# Side-chain changes in a minibinder against dihydrofolate reductase

The target was dihydrofolate reductase from a Gammaproteobacteria bacterium, and the starting design was an 82-residue helical minibinder.

Target sequence: MTLAVICAMSKNRVIGKDNGLPWHLPGDLKHFKQTTLGSPIIMGRKTWESIGRPLPNRINIIVSRSGEIRTDGVKTLSSLADALELAEKSLMNVDSNEIFVIGGAELYKEAFPLAGRLYLTRVDSVIKGDTYLEGFEEADWVEVSRKHFDAANSEGHNYSICVLDRRRNLL

Starting design: MTIEEAKEYRKNHDLEEVIRFLNGEVLTNEEIGKILRSQHNIKAFLKNVDKFLKKAVKKGKITEEEAKEYAEILVIARLEQF

Structure prediction before any mutation:
């Protein structure tokens, strides 16, 4: 099994503003859906609250230290370690070998030391935000795929959807 | 534009395509942009949709009933994006 992180960040490493994303990227949400369909997804409480429903056709696991979330179709655990254990067991019943951490910032930071793959959308703009990607070191990763998208209009952003694998021979 | 038409259209289209297909001249490009940028946060999304459609009702572009229907279509389309 592979732990993957999926996220988008600006040129200045912003990943959020006001509990949301400070951009609209045509095609990025479709990429998110297509990439994660059929796999377990792990998210923090704030990310869960932003989405507002369980995501269909994926096992939804929420990490929350502050208590259970009583919604049909989600499972709540108190740590990333417990979430990974549950997600790994669930892989026996699906055609995927990947587990996804989909946010927020604290979970990304906890996941990066454990992750073998990163699905990173790079937004080619400096954007004001209040939440930044931490724990990601470029030197630890090798880009294996990239697809570039031009801004749809003057208010949009250029961006690239990148796939990175963790370097195997880190000393 | 009816709920049934929006339900069918949204199956193969993203939120921006749904909005621009349904909108005509109800919302401005700036308002559409703010809605699209907020689609990842349901509270911010609902706040923008409510605010801008109420403004459109006040300006006489749509009735209150039409605004409710438009809002429902957008909420459904947003939920389908993930």

The binder's second and third helices lay against target H24. The following loop reached target N19, L21 and L29, and the start of helix 4 met the backbone of target S50. Helix 5 and the terminal F82 ran past target L29, K33 and the stretch from S50 to R58.

All structures and binding outcomes here were computational estimates, and none was measured. Each candidate was made from, and compared with, the parent sequence, meaning the best design up to that point.

## 1. E16K/N41H/R78F

Binder E16 hydrogen-bonded to target H24, N41 to the backbone of target N19, and R78 to the backbone of target S50 and I51. The candidate underperformed badly in silico and could not be placed reliably. Disrupting several polar anchors probably mattered, but no single change could be blamed.

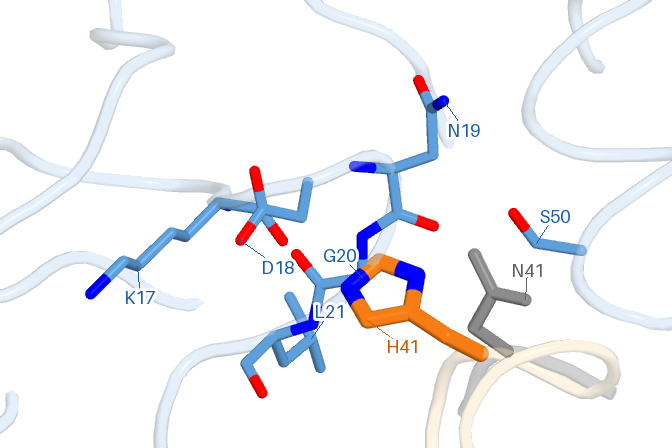
N41H overlaid on the parent's pose near target N19, G20 and S50, with the old side chain gray, the new one orange and target residues blue. Only one of the repeated predictions is pictured each time, with dashes for its possible hydrogen bonds; a bond that most other predictions lack is treated as absent in the text.

## 2. L79N

Binder L79, in helix 5, rested against target R53. With asparagine there, predicted affinity increased, and the change was kept. The pose shifted, and N79 added a backbone hydrogen bond to R53 while still packing against it. A polar residue may have suited this charged neighbor better than leucine.

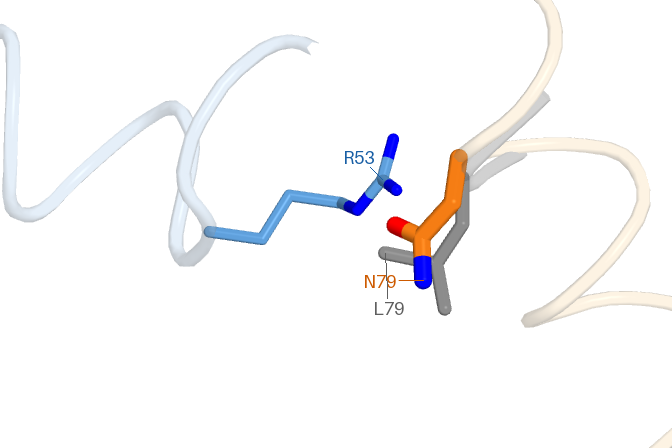
L79N beside target R53.

## 3. L36N/R37W/I42H

In the parent, L36 leaned on target H24, R37 formed a salt bridge with target E155, and I42 met target G52 and bonded backbone to backbone with S50. This candidate came out behind in the prediction. N36 only grazed H24, and W37 traded the salt bridge for a glancing contact with target P22 and W23. H42 kept the backbone bond and also touched target I51. The thinner grip of helix 3 was a plausible cause, though not an isolated one.

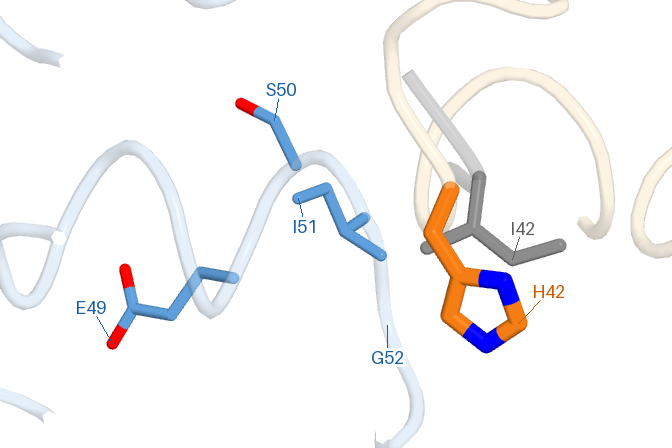
I42H beside target E49, S50, I51 and G52.

## 4. F82L

The binder's terminal F82 packed against target L29 and L55, with a backbone hydrogen bond to R58. Leucine was predicted to be harmless, but offered no gain and was not kept. It lost L29 while holding L55 and R58, suggesting that a smaller hydrophobic side chain sufficed.

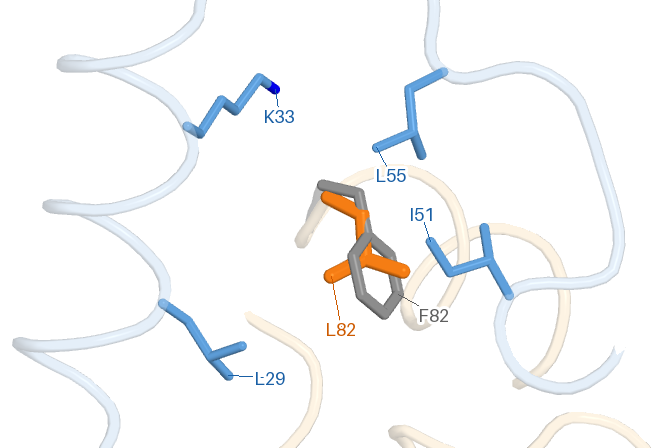
F82L among target L29, K33, I51 and L55.

## 5. E80G

Binder E80, in helix 5, made a backbone hydrogen bond to target K33. Predicted affinity fell sharply with glycine, and no dependable pose emerged. Glycine may have loosened the helix end, and it also removed a negative charge from a region facing basic target residues.

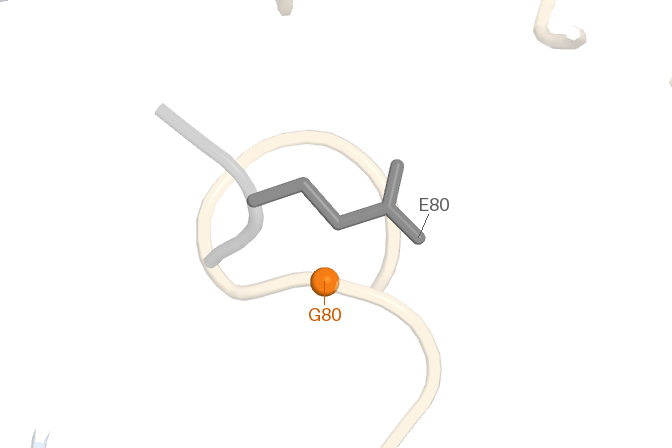
E80G overlaid on the parent's pose, with no target residue near enough to draw.

## 6. E80R

The same glutamate, with its backbone bond to target K33, became arginine. This too was predicted to be very harmful, leaving the placement uncertain. Arginine generally suits helices, so lost negative charge explained both results better than flexibility alone, although E80 had shown no salt bridge.

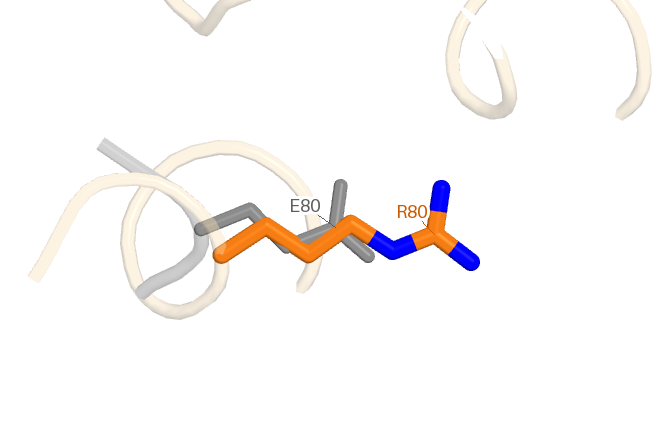
E80R overlaid on the parent's pose, with no target residue within drawing range.

## 7. N41S

Binder N41, in the loop after helix 3, hydrogen-bonded to the backbone of target N19. Serine came out level in the prediction, and the parent stayed. S41 merely brushed target N19, G20 and S50, while binder R37 picked up packing against target W23. The bond to N19 was apparently dispensable.

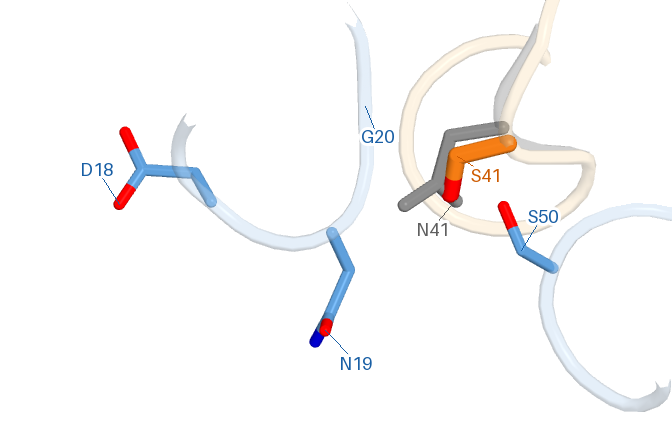
N41S near target D18, N19, G20 and S50.

## 8. E16H

Binder E16 reached from helix 2 to hydrogen-bond with target H24. The histidine candidate underperformed heavily in silico, with no trustworthy pose. As in the first candidate, an acid had been removed here, suggesting that H24 or its surroundings favored a carboxylate.

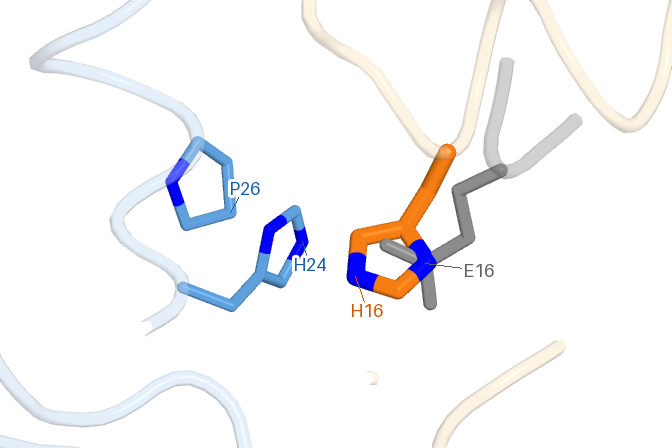
E16H near target H24 and P26.

## 9. I42L

At the start of helix 4, binder I42 packed against target G52 and shared a backbone hydrogen bond with S50. Predicted affinity dropped steeply, and the binder lacked a convincing placement. Leucine's different branching may have disturbed this close approach, but histidine had preserved the bond in candidate 3, and the contacts left the severity unexplained.

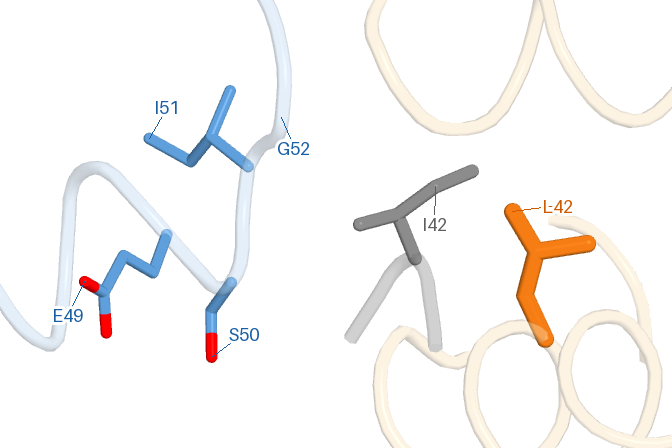
I42L overlaid on the parent's pose beside target S50, I51 and G52.

## 10. H40Y

The binder's loop residue H40 lay against target L21 and L29. Tyrosine outperformed it by a wide margin in silico and entered the parent sequence. Y40 touched the same leucines, and binder R37 gained packing against target W23. The larger, less polar ring probably filled this hydrophobic patch more completely.

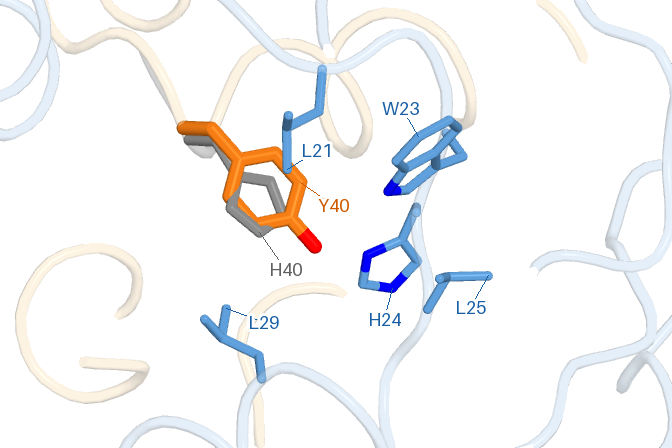
H40Y among target L21, W23, H24 and L29.

## 11. L36I

Binder L36, in helix 3, packed against target H24. Isoleucine was predicted to be harmful. It still met H24, but its neighbors rearranged: R37 left target W23 and N41 left S50, while Y40 reached target G20 and N41 bonded to the backbone of D18. Leucine's shape may have seated the helix better.

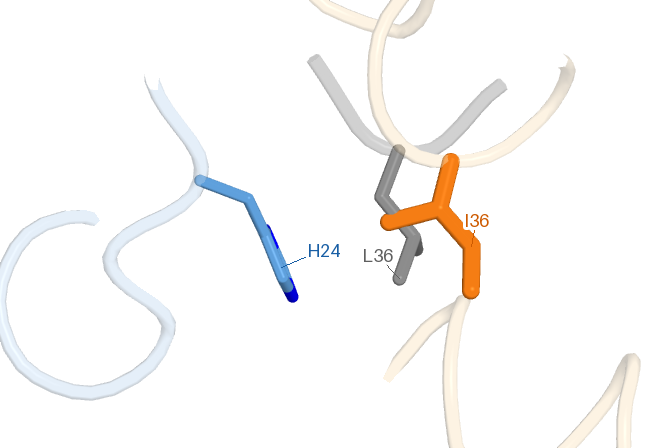
L36I against target H24.

## 12. R37Y

In this parent, binder R37 lay along target P22 and W23. Predicted affinity decreased with tyrosine, even though Y37 kept that packing and extended it to H24, and binder N41 gained a bond to the backbone of target D18. Like tryptophan earlier, tyrosine could not offer the charge that arginine sometimes paired with target E155, a possible explanation.

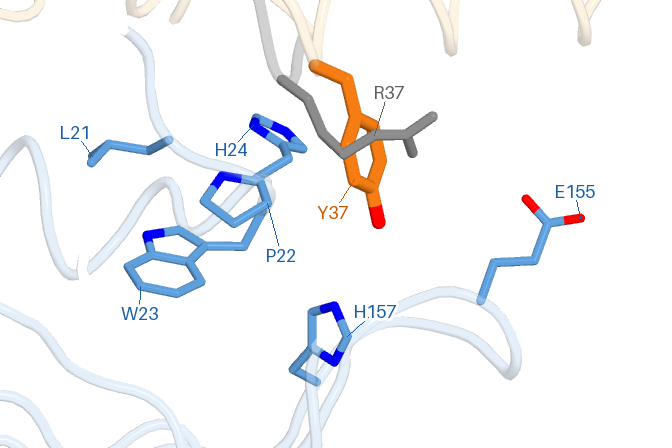
R37Y near target P22, W23, H24 and E155.

## 13. Q39R/Y40L/F82L

Binder Q39 hydrogen-bonded to target H24, Y40 covered target L21 and L29, and F82 met L29, L55 and R58. The combination came out far behind in the prediction. R39 kept the H24 bond and touched L29, while L40 kept both leucines and added a backbone bond to target S50. L82 lost L29, and binder I42 lost target G52. Since F82L alone had been neutral, suspicion fell on the missing tyrosine ring, the added positive charge, or the changes acting together.

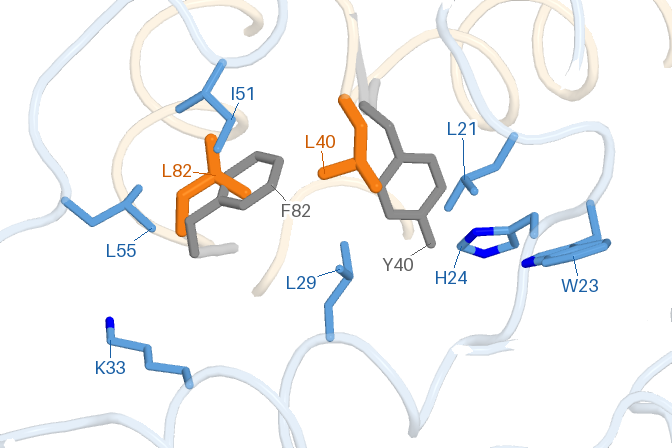
F82L and Y40L amid target L21, W23, L29 and L55.

## 14. E16D/E80D/Q81D

By now binder E16 only skimmed target H24, while E80 had its backbone bond to target K33 and Q81 rested on L29. Predicted affinity was essentially unchanged, and the parent was retained. D16 hydrogen-bonded to H24, and D80 and D81 preserved their predecessors' contacts. This fitted the idea that charge mattered more than length at positions 16 and 80.

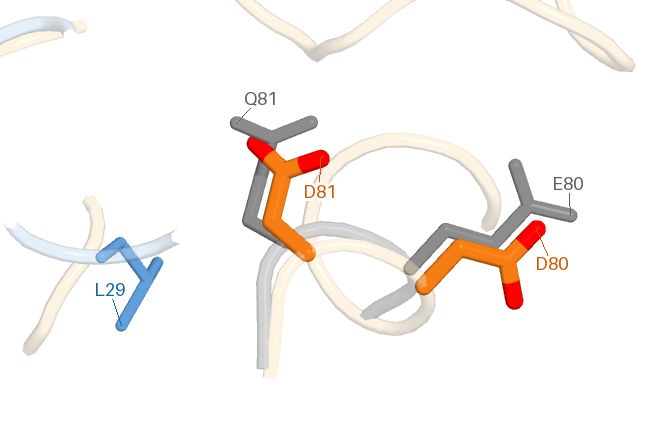
Q81D and E80D, with target L29.

## 15. L46K/E80D/Q81D

Binder L46, in helix 4, had no persistent contact with the target, whereas E80 bonded through its backbone to target K33 and Q81 touched L29. This candidate outperformed the parent in silico, and all three changes were carried forward. K46 also stayed clear of the target, and the aspartates kept the existing contacts, so the interface did not explain the gain. Comparison with candidate 14 hinted at L46K, but the two also differed at position 16.

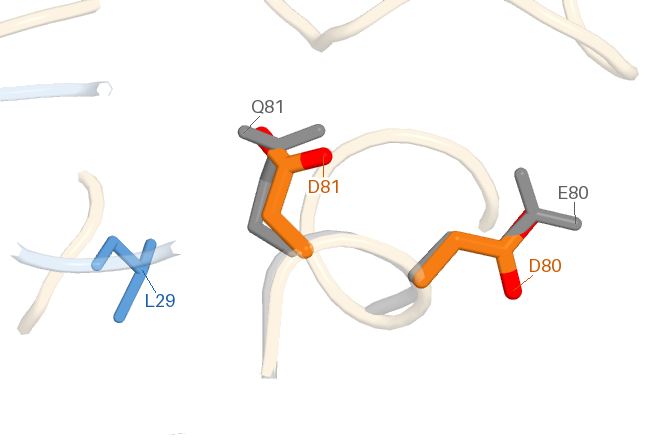
Q81D and E80D near target L29.

## 16. L36A/N41D/N79D

Binder L36 packed against target H24 and made a backbone bond to it, and N79 did likewise with target R53. N41 bonded to the backbone of target N19 and touched S50. Together the changes were predicted to be harmful. A36 still touched H24 but lost the bond, D41 switched its hydrogen bond to S50, and D79 added a salt bridge with R53. Losses at H24 or N19 may have outweighed the new charge pair, though the effects could not be separated.

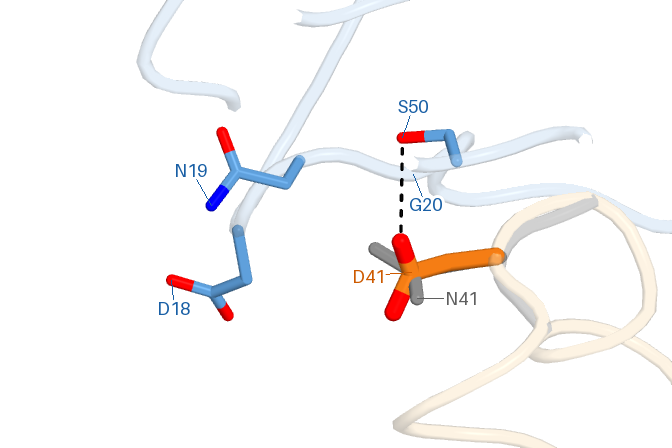
N41D near target D18, N19, G20 and S50.

## 17. D81Q

Binder D81, which lay against target L29, reverted to glutamine. The candidate tied with its parent in silico, so aspartate remained. Q81 touched L29 as well, suggesting that the charge here had contributed little to the gain in candidate 15.

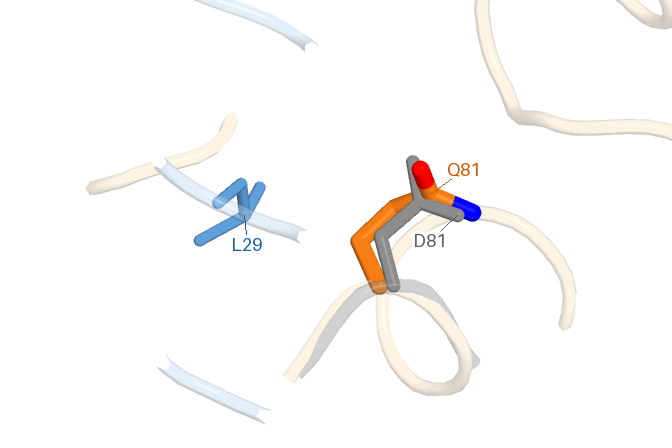
D81Q beside target L29.

## 18. F82D

Binder F82 still packed against target L29 and L55 and bonded through its backbone to R58. Aspartate caused a large decrease in predicted affinity. D82 kept the R58 bond and formed a salt bridge with target K33, but abandoned both leucines. Binder D80 lost its bond to K33, Q39 and I42 lost packing, and binder R78 came close to the like-charged target R53. Given that leucine had been tolerated, the site appeared to need a hydrophobic side chain.

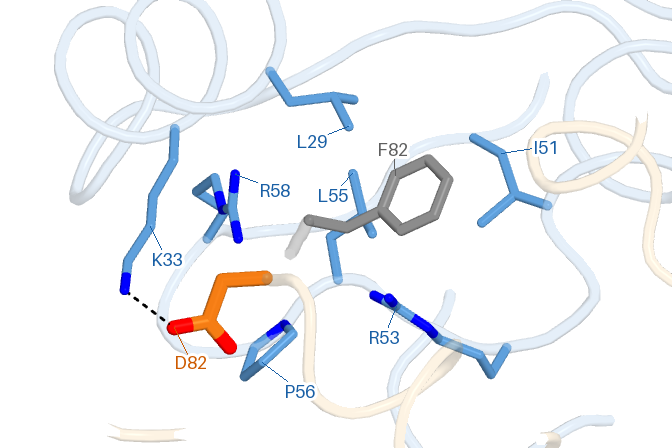
F82D among target L29, K33, R53, L55 and R58.

## What the predictions favored

The best design was candidate 15, carrying H40Y/L46K/N79 in place of the original residues at those positions, along with E80D/Q81D. It came out far ahead of the start in the prediction, with a confidently modelled interface.

Final design: MTIEEAKEYRKNHDLEEVIRFLNGEVLTNEEIGKILRSQYNIKAFKKNVDKFLKKAVKKGKITEEEAKEYAEILVIARNDDF

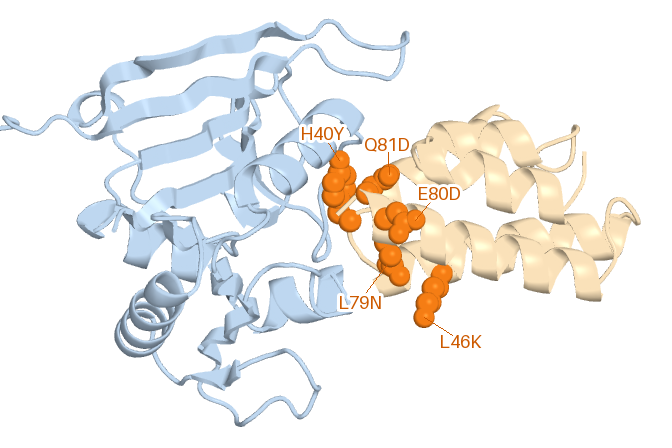
The final complex, with the target pale blue, the binder pale orange and side chains differing from the start shown as orange spheres.

The predictions favored hydrophobic cover for the target's leucines: tyrosine at binder position 40 against L21 and L29, and phenylalanine or leucine at 82 against L55. Around target H24, they favored an acid at binder 16 and leucine at 36, with arginine at 37 within reach of target E155. Along target S50 to R53, they preferred isoleucine at binder 42 and asparagine over leucine at 79. Binder 80, whose backbone bonded to target K33, did best as an acid, while 41 and 81 accepted other small or polar residues. Binder Q39 and R78 supplied hydrogen bonds but were never changed alone.

The changes to avoid, by these predictions, were removing the acids at 16 or 80, swapping leucine and isoleucine at 36 or 42, putting an aromatic ring at 37, and trading hydrophobic packing at 82 for a salt bridge.